The target is an NADP-dependent oxidoreductase domain-containing protein from Mesangiospermae.

Target sequence: MARIPDATLSSGHRFPLIGLGTGVEPLPPPEQVTSTILDAIEVGYRLFDTAAAYGTEQSLGAAIDEALRRGLIKNRDELFITSKLRSADGHPDLVLPALRKTLQNLGLEYVDLYLIHFPVSF

Starting nanobody (VHH, numbered sequentially along the chain): QVKLEESGGGLVQAGRSLRLSCAASEHLSGNYIMGWFRQAPGKERESVAVIVTGDDGTSYADSVKGRFTISRDNAKKTLYLQMNSLKPEDTAVYYCAAILVRRPNEESWGQGTQVTVSS

Here is the predicted structure of the unmutated complex.
């Protein structure tokens, strides 16, 4: 996985978790994103970070669906999925619709962590 | 299912302040989207302020930005709305709401508290 800098642990929050972030530039084709995530699940990654603004929610959802179908994971609850509100949806009227759209894109009934998308410094 | 109860509404002169409280029936330590909403007579309900407890990120309607502050106190199981520099157009019934992100189809709403701002 030559793009390991993108998998830099979200553990900037001081937890020793191994996770894969999907916010990469340039954005690979969706099929490649899905394949990379599937490979990560197969080798034991269970924590994945996406955002509405990354353009990777649907690819992550496809990978999760395929991983369940293949039996790489038994249950959705084996995964910890983070997503984030895009900055354009920052108006409070748009927060719930944005979460519902994120769930639709992921094909999931819930995410484990939802954030308002702004830089986390420090 | 968490139950929510608002308080702190009332009649207030324009330019003054009120603080609304929203007491929860249980500890809100989970990952929630919480917010304050309002409905003026003859108008649709609109969002006022939202906090996402994952990172305590906040968002405000343009009409209240700079005047209202949403906050929470986990120990007291309470969500707050500090409303400063009140205007007559802020007159509405104010509701608090919460959605646990892990159960996003289960919305909890309070009964509402009236805020009336006189000119």

All structures here are predicted, and every call on binding is computed from their interfaces rather than measured.

Predicted affinity for the target after M34L and I99V: improved. Binder residue 99, in CDR3, rests against the target's helical Leu96 as either isoleucine or valine, so the hydrophobic contact survives the loss of a carbon. Residue 34 in CDR1 has no lasting contact in either form. The contacts don't explain the gain, and either change could be responsible. This mutant becomes the reference, the design that further changes are built on and compared with.

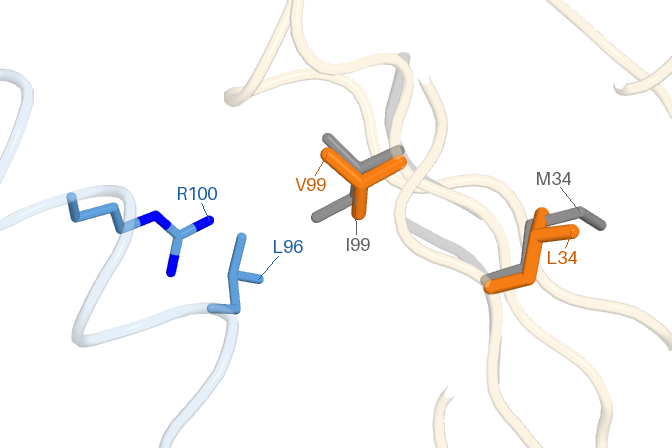
I99V and M34L with target Leu96 and Arg100, showing old side chains in gray, new ones in orange and target residues in blue. Here and below, any dashes link polar atoms that lie close in one sampled model; a bond that most other predictions lack is treated as absent in the text.

The D55Y plus E107D mutant is one to drop, as it is predicted to bind worse. In CDR2, Tyr55 still lies against target Leu115 but lacks the aspartate's hydrogen bond to the Ile116 backbone. In CDR3, Asp107 keeps the negative charge yet loses the salt bridge to target Arg100, probably because it is one methylene too short. Contacts made by the binder's Asn31, Val52 and Ser59 go too.

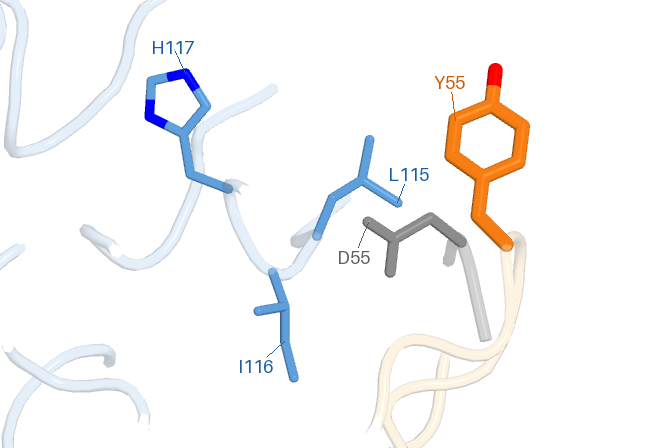
D55Y beside target Leu115, Ile116 and His117.

With V50S and R102N, the binder is expected to bind far more weakly than the reference. Its Val50 normally covers target Pro92 and Val95, while its Arg102 leans on Tyr110 and pairs with Asp112. The mutant can't be placed reliably on the target, so there are no new contacts to read. Presumably it is costly to give up a nonpolar contact and a charge pair at once.

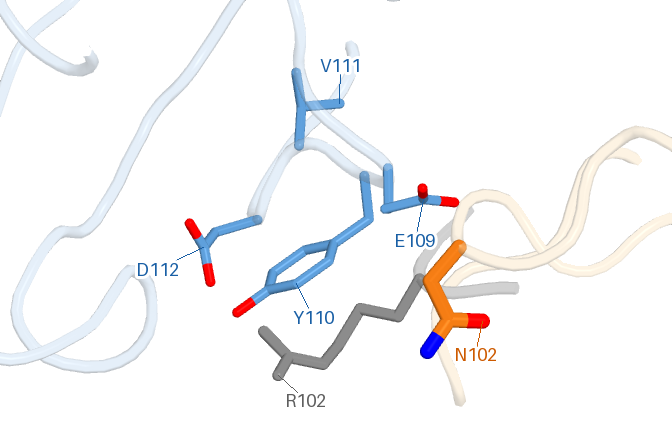
R102N with the target stretch from Glu109 to Asp112.

Together, I33V and R102K reduce predicted affinity. The binder's Lys102 still reaches target Tyr110 and forms the salt bridge with Asp112. In CDR1, however, the smaller Val33 touches target Leu96 instead of Val95 and Leu99, and binder Asn31 loses its hydrogen bond to the Asp112 backbone. A poorer fit against the helix may be the cause, although lysine could also be an imperfect stand-in for arginine.

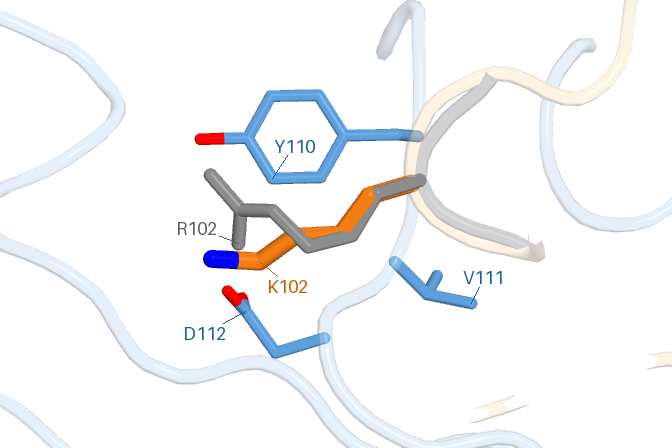
R102K near target Tyr110, Val111 and Asp112.

The changes are S59R and R102I, and the modelled hold on the target is looser. In CDR2, Arg59 spreads over target Gly90, Pro92 and Ile116 but gives up the serine's hydrogen bond to the Gly90 backbone. Binder Ile102 stays against target Tyr110 and has no charge to offer Asp112. The extra surface contact apparently doesn't repay the lost polar interactions.

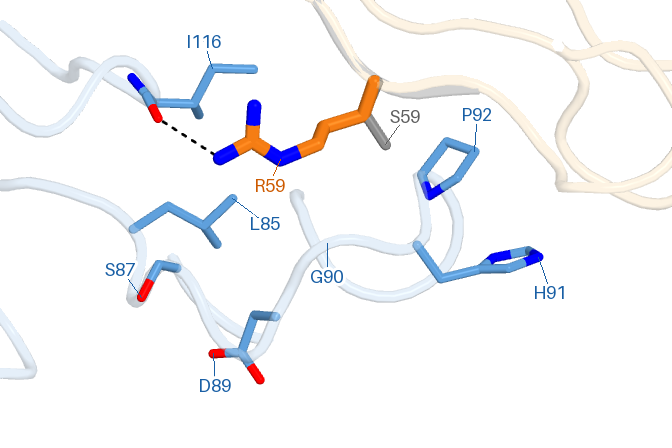
S59R among target residues including Gly90, His91, Pro92 and Ile116.

Here's my read of the prediction for D55V with E107D: probably a large loss in affinity. Binder Val55 only grazes target Leu115, and its side chain can't hydrogen bond to Ile116. Binder Asp107 again misses target Arg100, while Asn31, Ile33 and Val52 of the binder each shed a contact. The earlier D55Y mutant also carries E107D, so the steeper fall suggests valine suits position 55 less than tyrosine does.

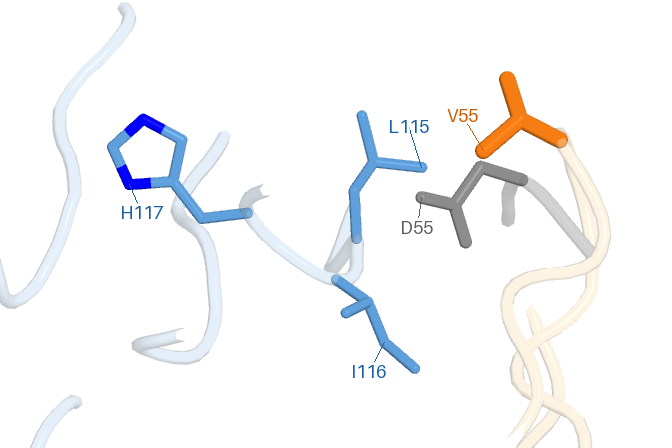
D55V alongside target Leu115, Ile116 and His117.

Computed affinity after G57N and V101I: reduced. Asn57 in CDR2 makes fuller contact with target Ile116 than glycine does. In CDR3, Val101 sits among target Leu99, Val111 and Tyr114, and isoleucine keeps Val111 and Tyr114 but leaves Leu99. The binder's Asn31 hydrogen bond also disappears. Added bulk at either position may nudge the binder out of its fit.

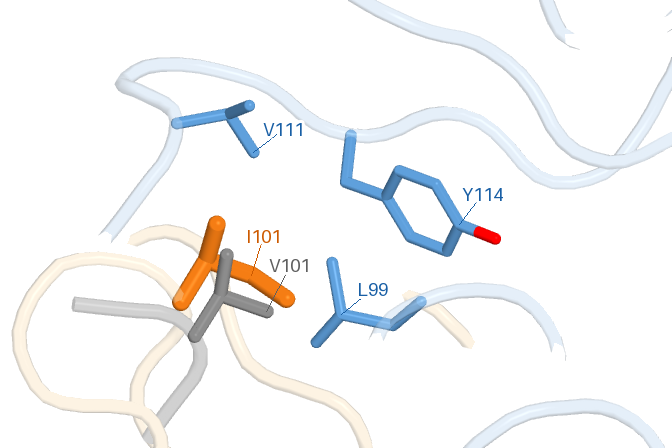
V101I with target Leu99, Val111 and Tyr114.

The N31L plus D55V mutant gets dropped, with far worse binding predicted. In the reference, binder Asn31 and Asp55 hydrogen bond to the target backbone at Asp112 and Ile116, and touch Leu113 and Leu115, respectively. No trustworthy arrangement emerges for the mutant. Exposed backbone generally needs polar partners, so two purely hydrocarbon side chains plausibly suit this stretch badly despite the leucines nearby.

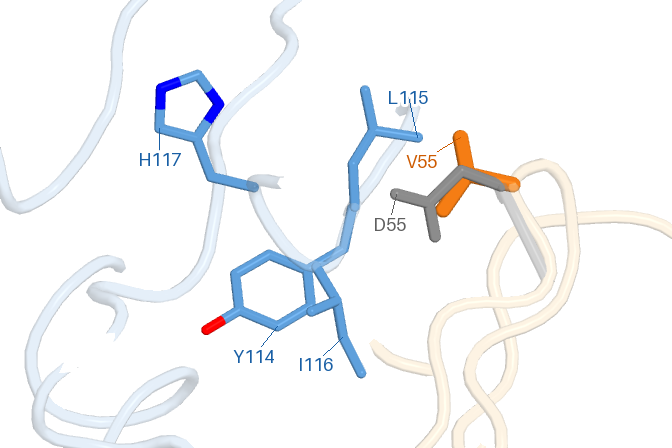
D55V overlaid on the reference pose, with target Tyr114 through His117.

Carrying D55F and G57I, the binder is predicted to bind much more weakly than the reference. Its Asp55 and Gly57 both face target Ile116, one bonding to the backbone and the other just brushing the residue. The mutant's binding mode is uncertain, but I suspect two bulky hydrophobes crowd this part of CDR2 while removing a polar anchor.

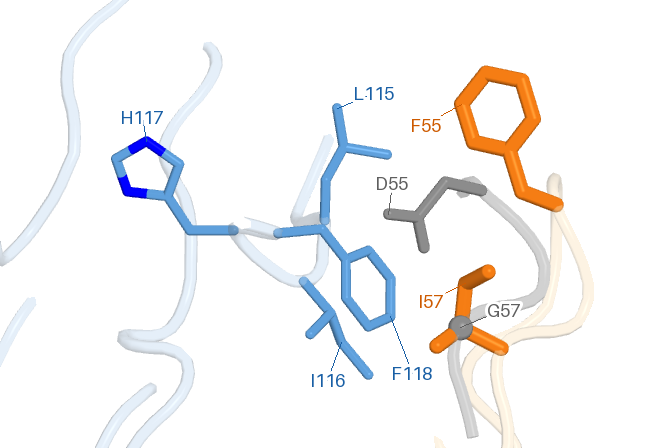
D55F and G57I with target Leu115 through Phe118.

The L100N and R103A changes enhance predicted affinity. Neither CDR3 position touches the target consistently, before or after. The difference appears next door, where binder Pro104 gains contact with target Glu109 and Tyr110, so the loop may be settling more favorably. The binder's Asn31 hydrogen bond is lost here too, which argues that it is dispensable. Both changes join M34L and I99V in the reference.

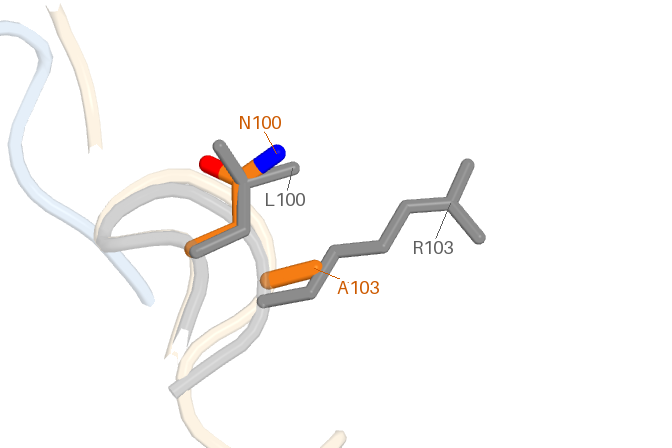
L100N and R103A on the binder, with no target residue near enough to draw.

Make I33T and D55E, and the computed hold on the target is far looser. In the reference, binder Ile33 nestles among target Val95, Leu99 and Tyr114, and Asp55 now bonds to the backbone of both Ile116 and His117. The mutant has no dependable placement to inspect. Threonine may be too polar for that hydrophobic patch, and glutamate too long for those backbone bonds.

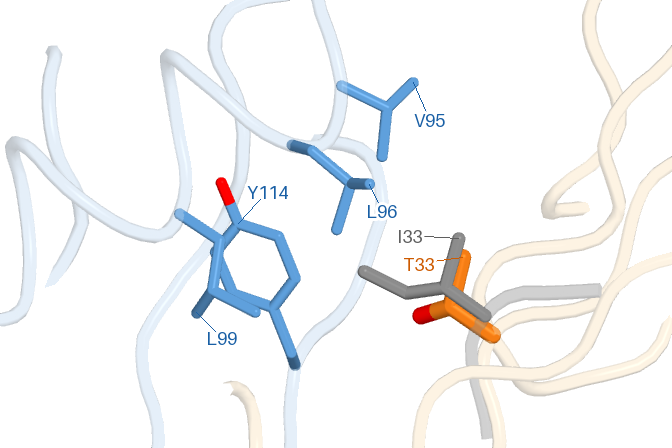
I33T with target Val95, Leu96, Leu99 and Tyr114.

My read on R102Y with P104N: probably a large loss in affinity, going by the prediction. Tyrosine can't reproduce the salt bridge from binder Arg102 to target Asp112. Asparagine replaces a proline ring that lies against target Leu103, Glu109 and Tyr110 and likely stiffens CDR3. Either could matter, but the modelled complex is too uncertain to tell.

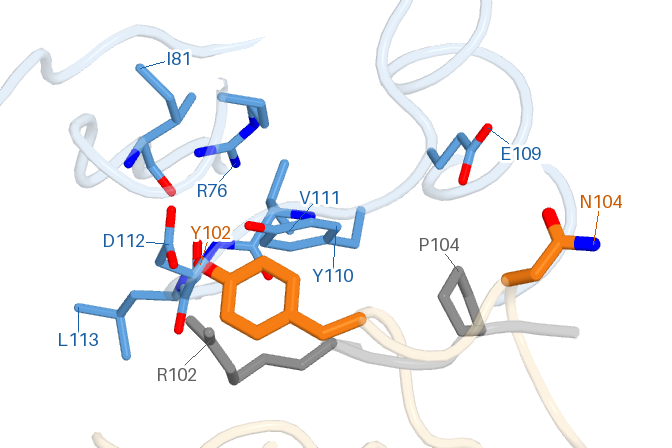
R102Y and P104N superimposed on the reference pose, with target residues including Glu109, Tyr110 and Asp112.

Expected affinity after I33L and R102E: sharply reduced. Glutamate puts a negative charge where binder Arg102 pairs with target Asp112, making repulsion a natural suspect. Leucine keeps binder position 33 hydrophobic but alters the shape offered to target Val95, Leu99 and Tyr114. With no convincing bound arrangement, I can't clear that milder change either.

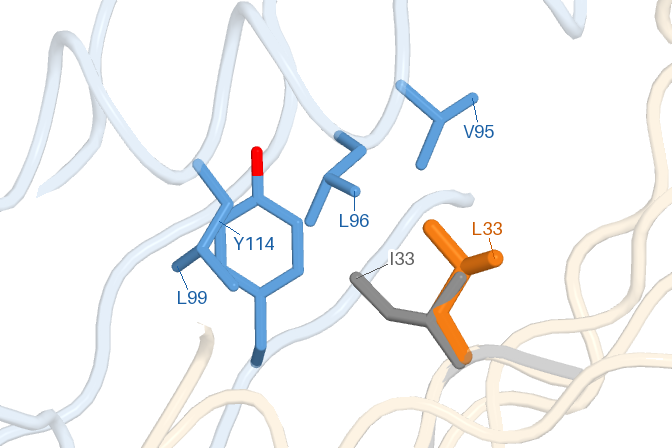
I33L placed on the reference pose, with target Val95, Leu96, Leu99 and Tyr114.

The T58S plus V99P mutant is a drop, modelled as binding far worse. Locally little changes, since binder residue 58 still skims target Ile116 and Pro99 still meets target Leu96. Elsewhere, binder Ser47 and Asp55 lose hydrogen bonds to the backbone of target Asp93 and His117, and binder Val50 leaves Val95. Proline restricts the backbone and lacks an amide hydrogen, so it may distort the base of CDR3 and shift the wider interface.

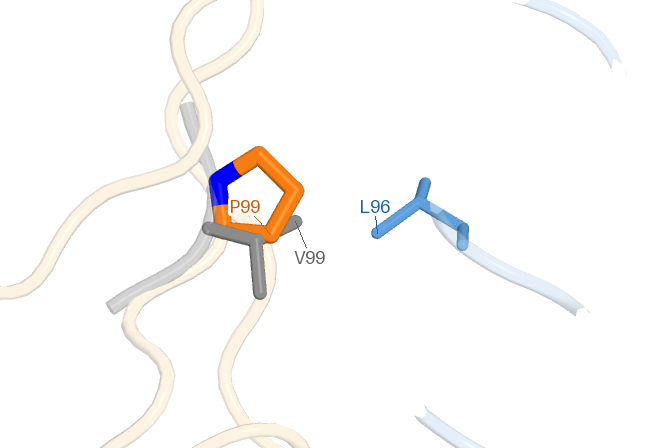
V99P next to target Leu96.

The changes are D55N and S59G, and the predicted hold on the target is tighter. Binder Asn55 keeps target Leu115 and the Ile116 backbone bond, though not His117, while Gly59 only brushes target Gly90 and Pro92. Binder Val52 picks up target Val95, but Ile33 loses Leu99 and Ser47 loses part of its contact with Asp93. That balance doesn't obviously explain a gain. Perhaps a neutral side chain of aspartate's size is cheaper to bury, or glycine lets CDR2 relax. Both changes enter the reference.

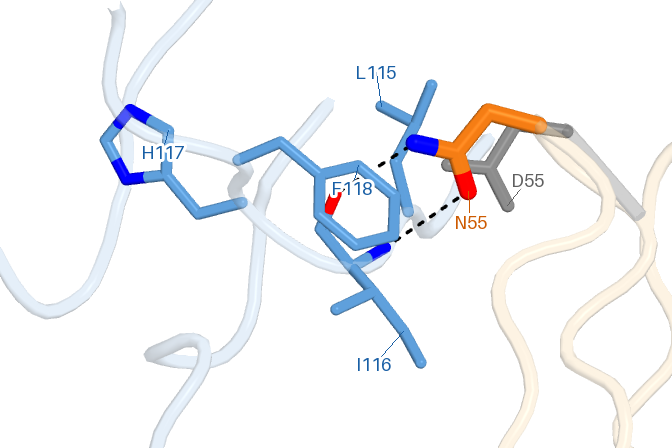
D55N with target Leu115, Ile116, His117 and Phe118.

Here's how I read V52A with R102V: probably a large loss in modelled affinity. Binder Val52 sits amid target Val95, Tyr114, Leu115 and Ile116, a space alanine would likely underfill. Valine at binder position 102 has neither the reach nor the charge for target Asp112. Both explanations are inferred from the reference, since the mutant finds no well-defined position.

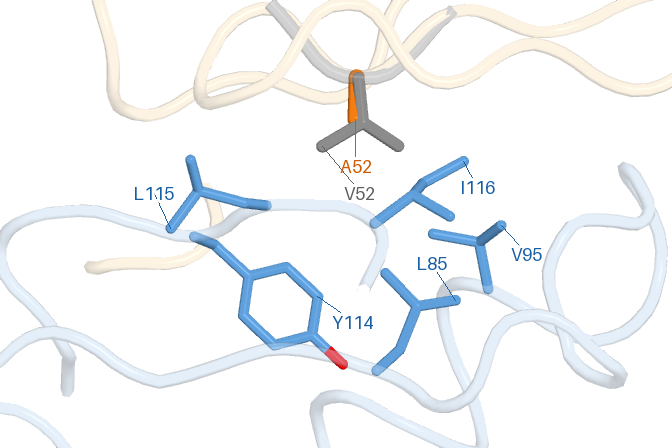
V52A mapped onto the reference pose, with target Leu85, Val95, Tyr114, Leu115 and Ile116.

Predicted affinity after V52I and N100D: essentially unchanged. Binder Ile52 keeps target Val95, Tyr114 and Leu115 but no longer meets Ile116, so the extra carbon brings no new partner. Binder Asp100, like the asparagine before it, makes no persistent contact, which may be why its charge is tolerated. The reference stays as it is.

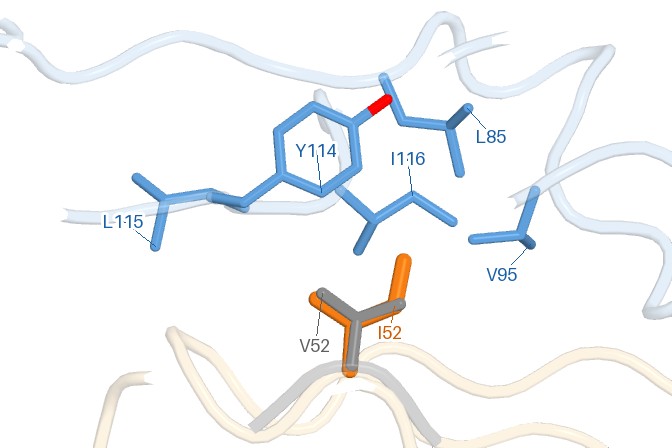
V52I among target Leu85, Val95, Tyr114, Leu115 and Ile116.

The S29L and V52I pair is about neutral for computed affinity. Position 29 in CDR1 doesn't engage the target steadily as serine or leucine, and binder Ile52 again holds target Val95, Tyr114 and Leu115 without Ile116. The same result with a different companion change suggests isoleucine is acceptable here but no advantage. Neither change is kept.

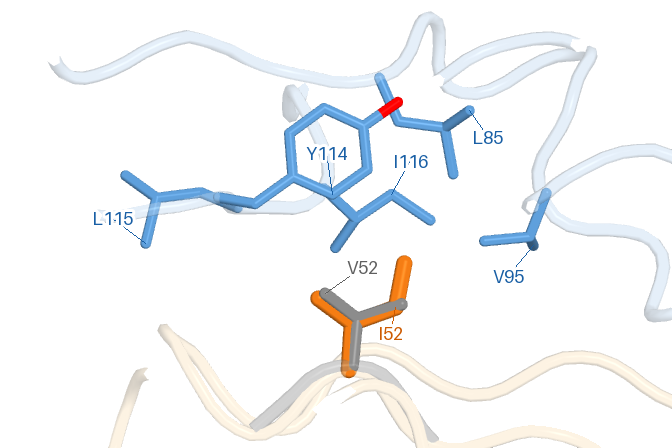
V52I in the mutant with S29L, showing target Leu85, Val95 and Tyr114 through Ile116.

The best design overall carries M34L, D55N, S59G, I99V, L100N and R103A. It is predicted to bind far better than the starting nanobody, and its interface is modelled with confidence.

Final sequence: QVKLEESGGGLVQAGRSLRLSCAASEHLSGNYILGWFRQAPGKERESVAVIVTGNDGTGYADSVKGRFTISRDNAKKTLYLQMNSLKPEDTAVYYCAAVNVRAPNEESWGQGTQVTVSS

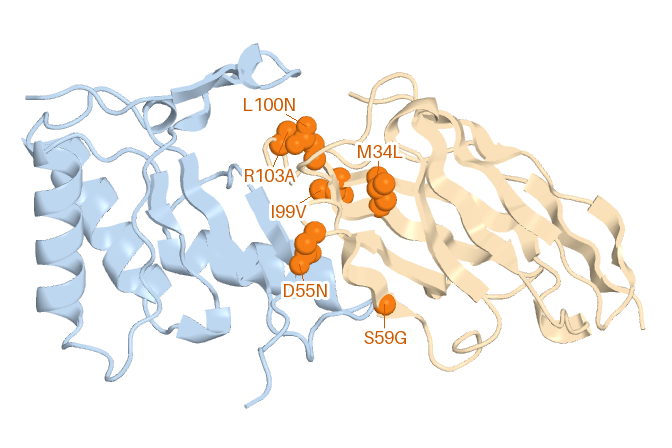
The whole final complex, with the target in pale blue, the binder in pale orange and side chains that differ from the start as orange spheres.

For this target, the predictions favor a center of compact hydrophobic side chains. The binder's Ile33, Val50, Val52, Val99 and Val101 together cover target Pro92, the helical Val95 and Leu96, Val111, and the strand from Tyr114 to Ile116. Binder Pro104 extends that surface to target Leu103 and Tyr110. Position 52 appears to take valine or isoleucine about equally well.

Around that center, they favor polar groups of the right length. The binder's Arg102 pairs with target Asp112, its Glu107 reaches target Arg100, and its framework Ser47 hydrogen bonds to target Asp93. Binder position 55 does best with a short polar side chain, asparagine or aspartate, that can meet the target's Ile116 backbone. Positions that make no direct contact deserve attention too, since changing binder residues 100 and 103 together improves predicted binding.

The predictions disfavor mutants that replace Arg102, shorten Glu107, put a hydrophobic or longer residue at 55, enlarge Gly57, shrink the binder's hydrophobes at 33, 50 or 52, or place proline at 99. Every mutant here carries two changes, so these preferences are inferences, best supported at binder positions 55 and 102, where the pattern recurs with different partners.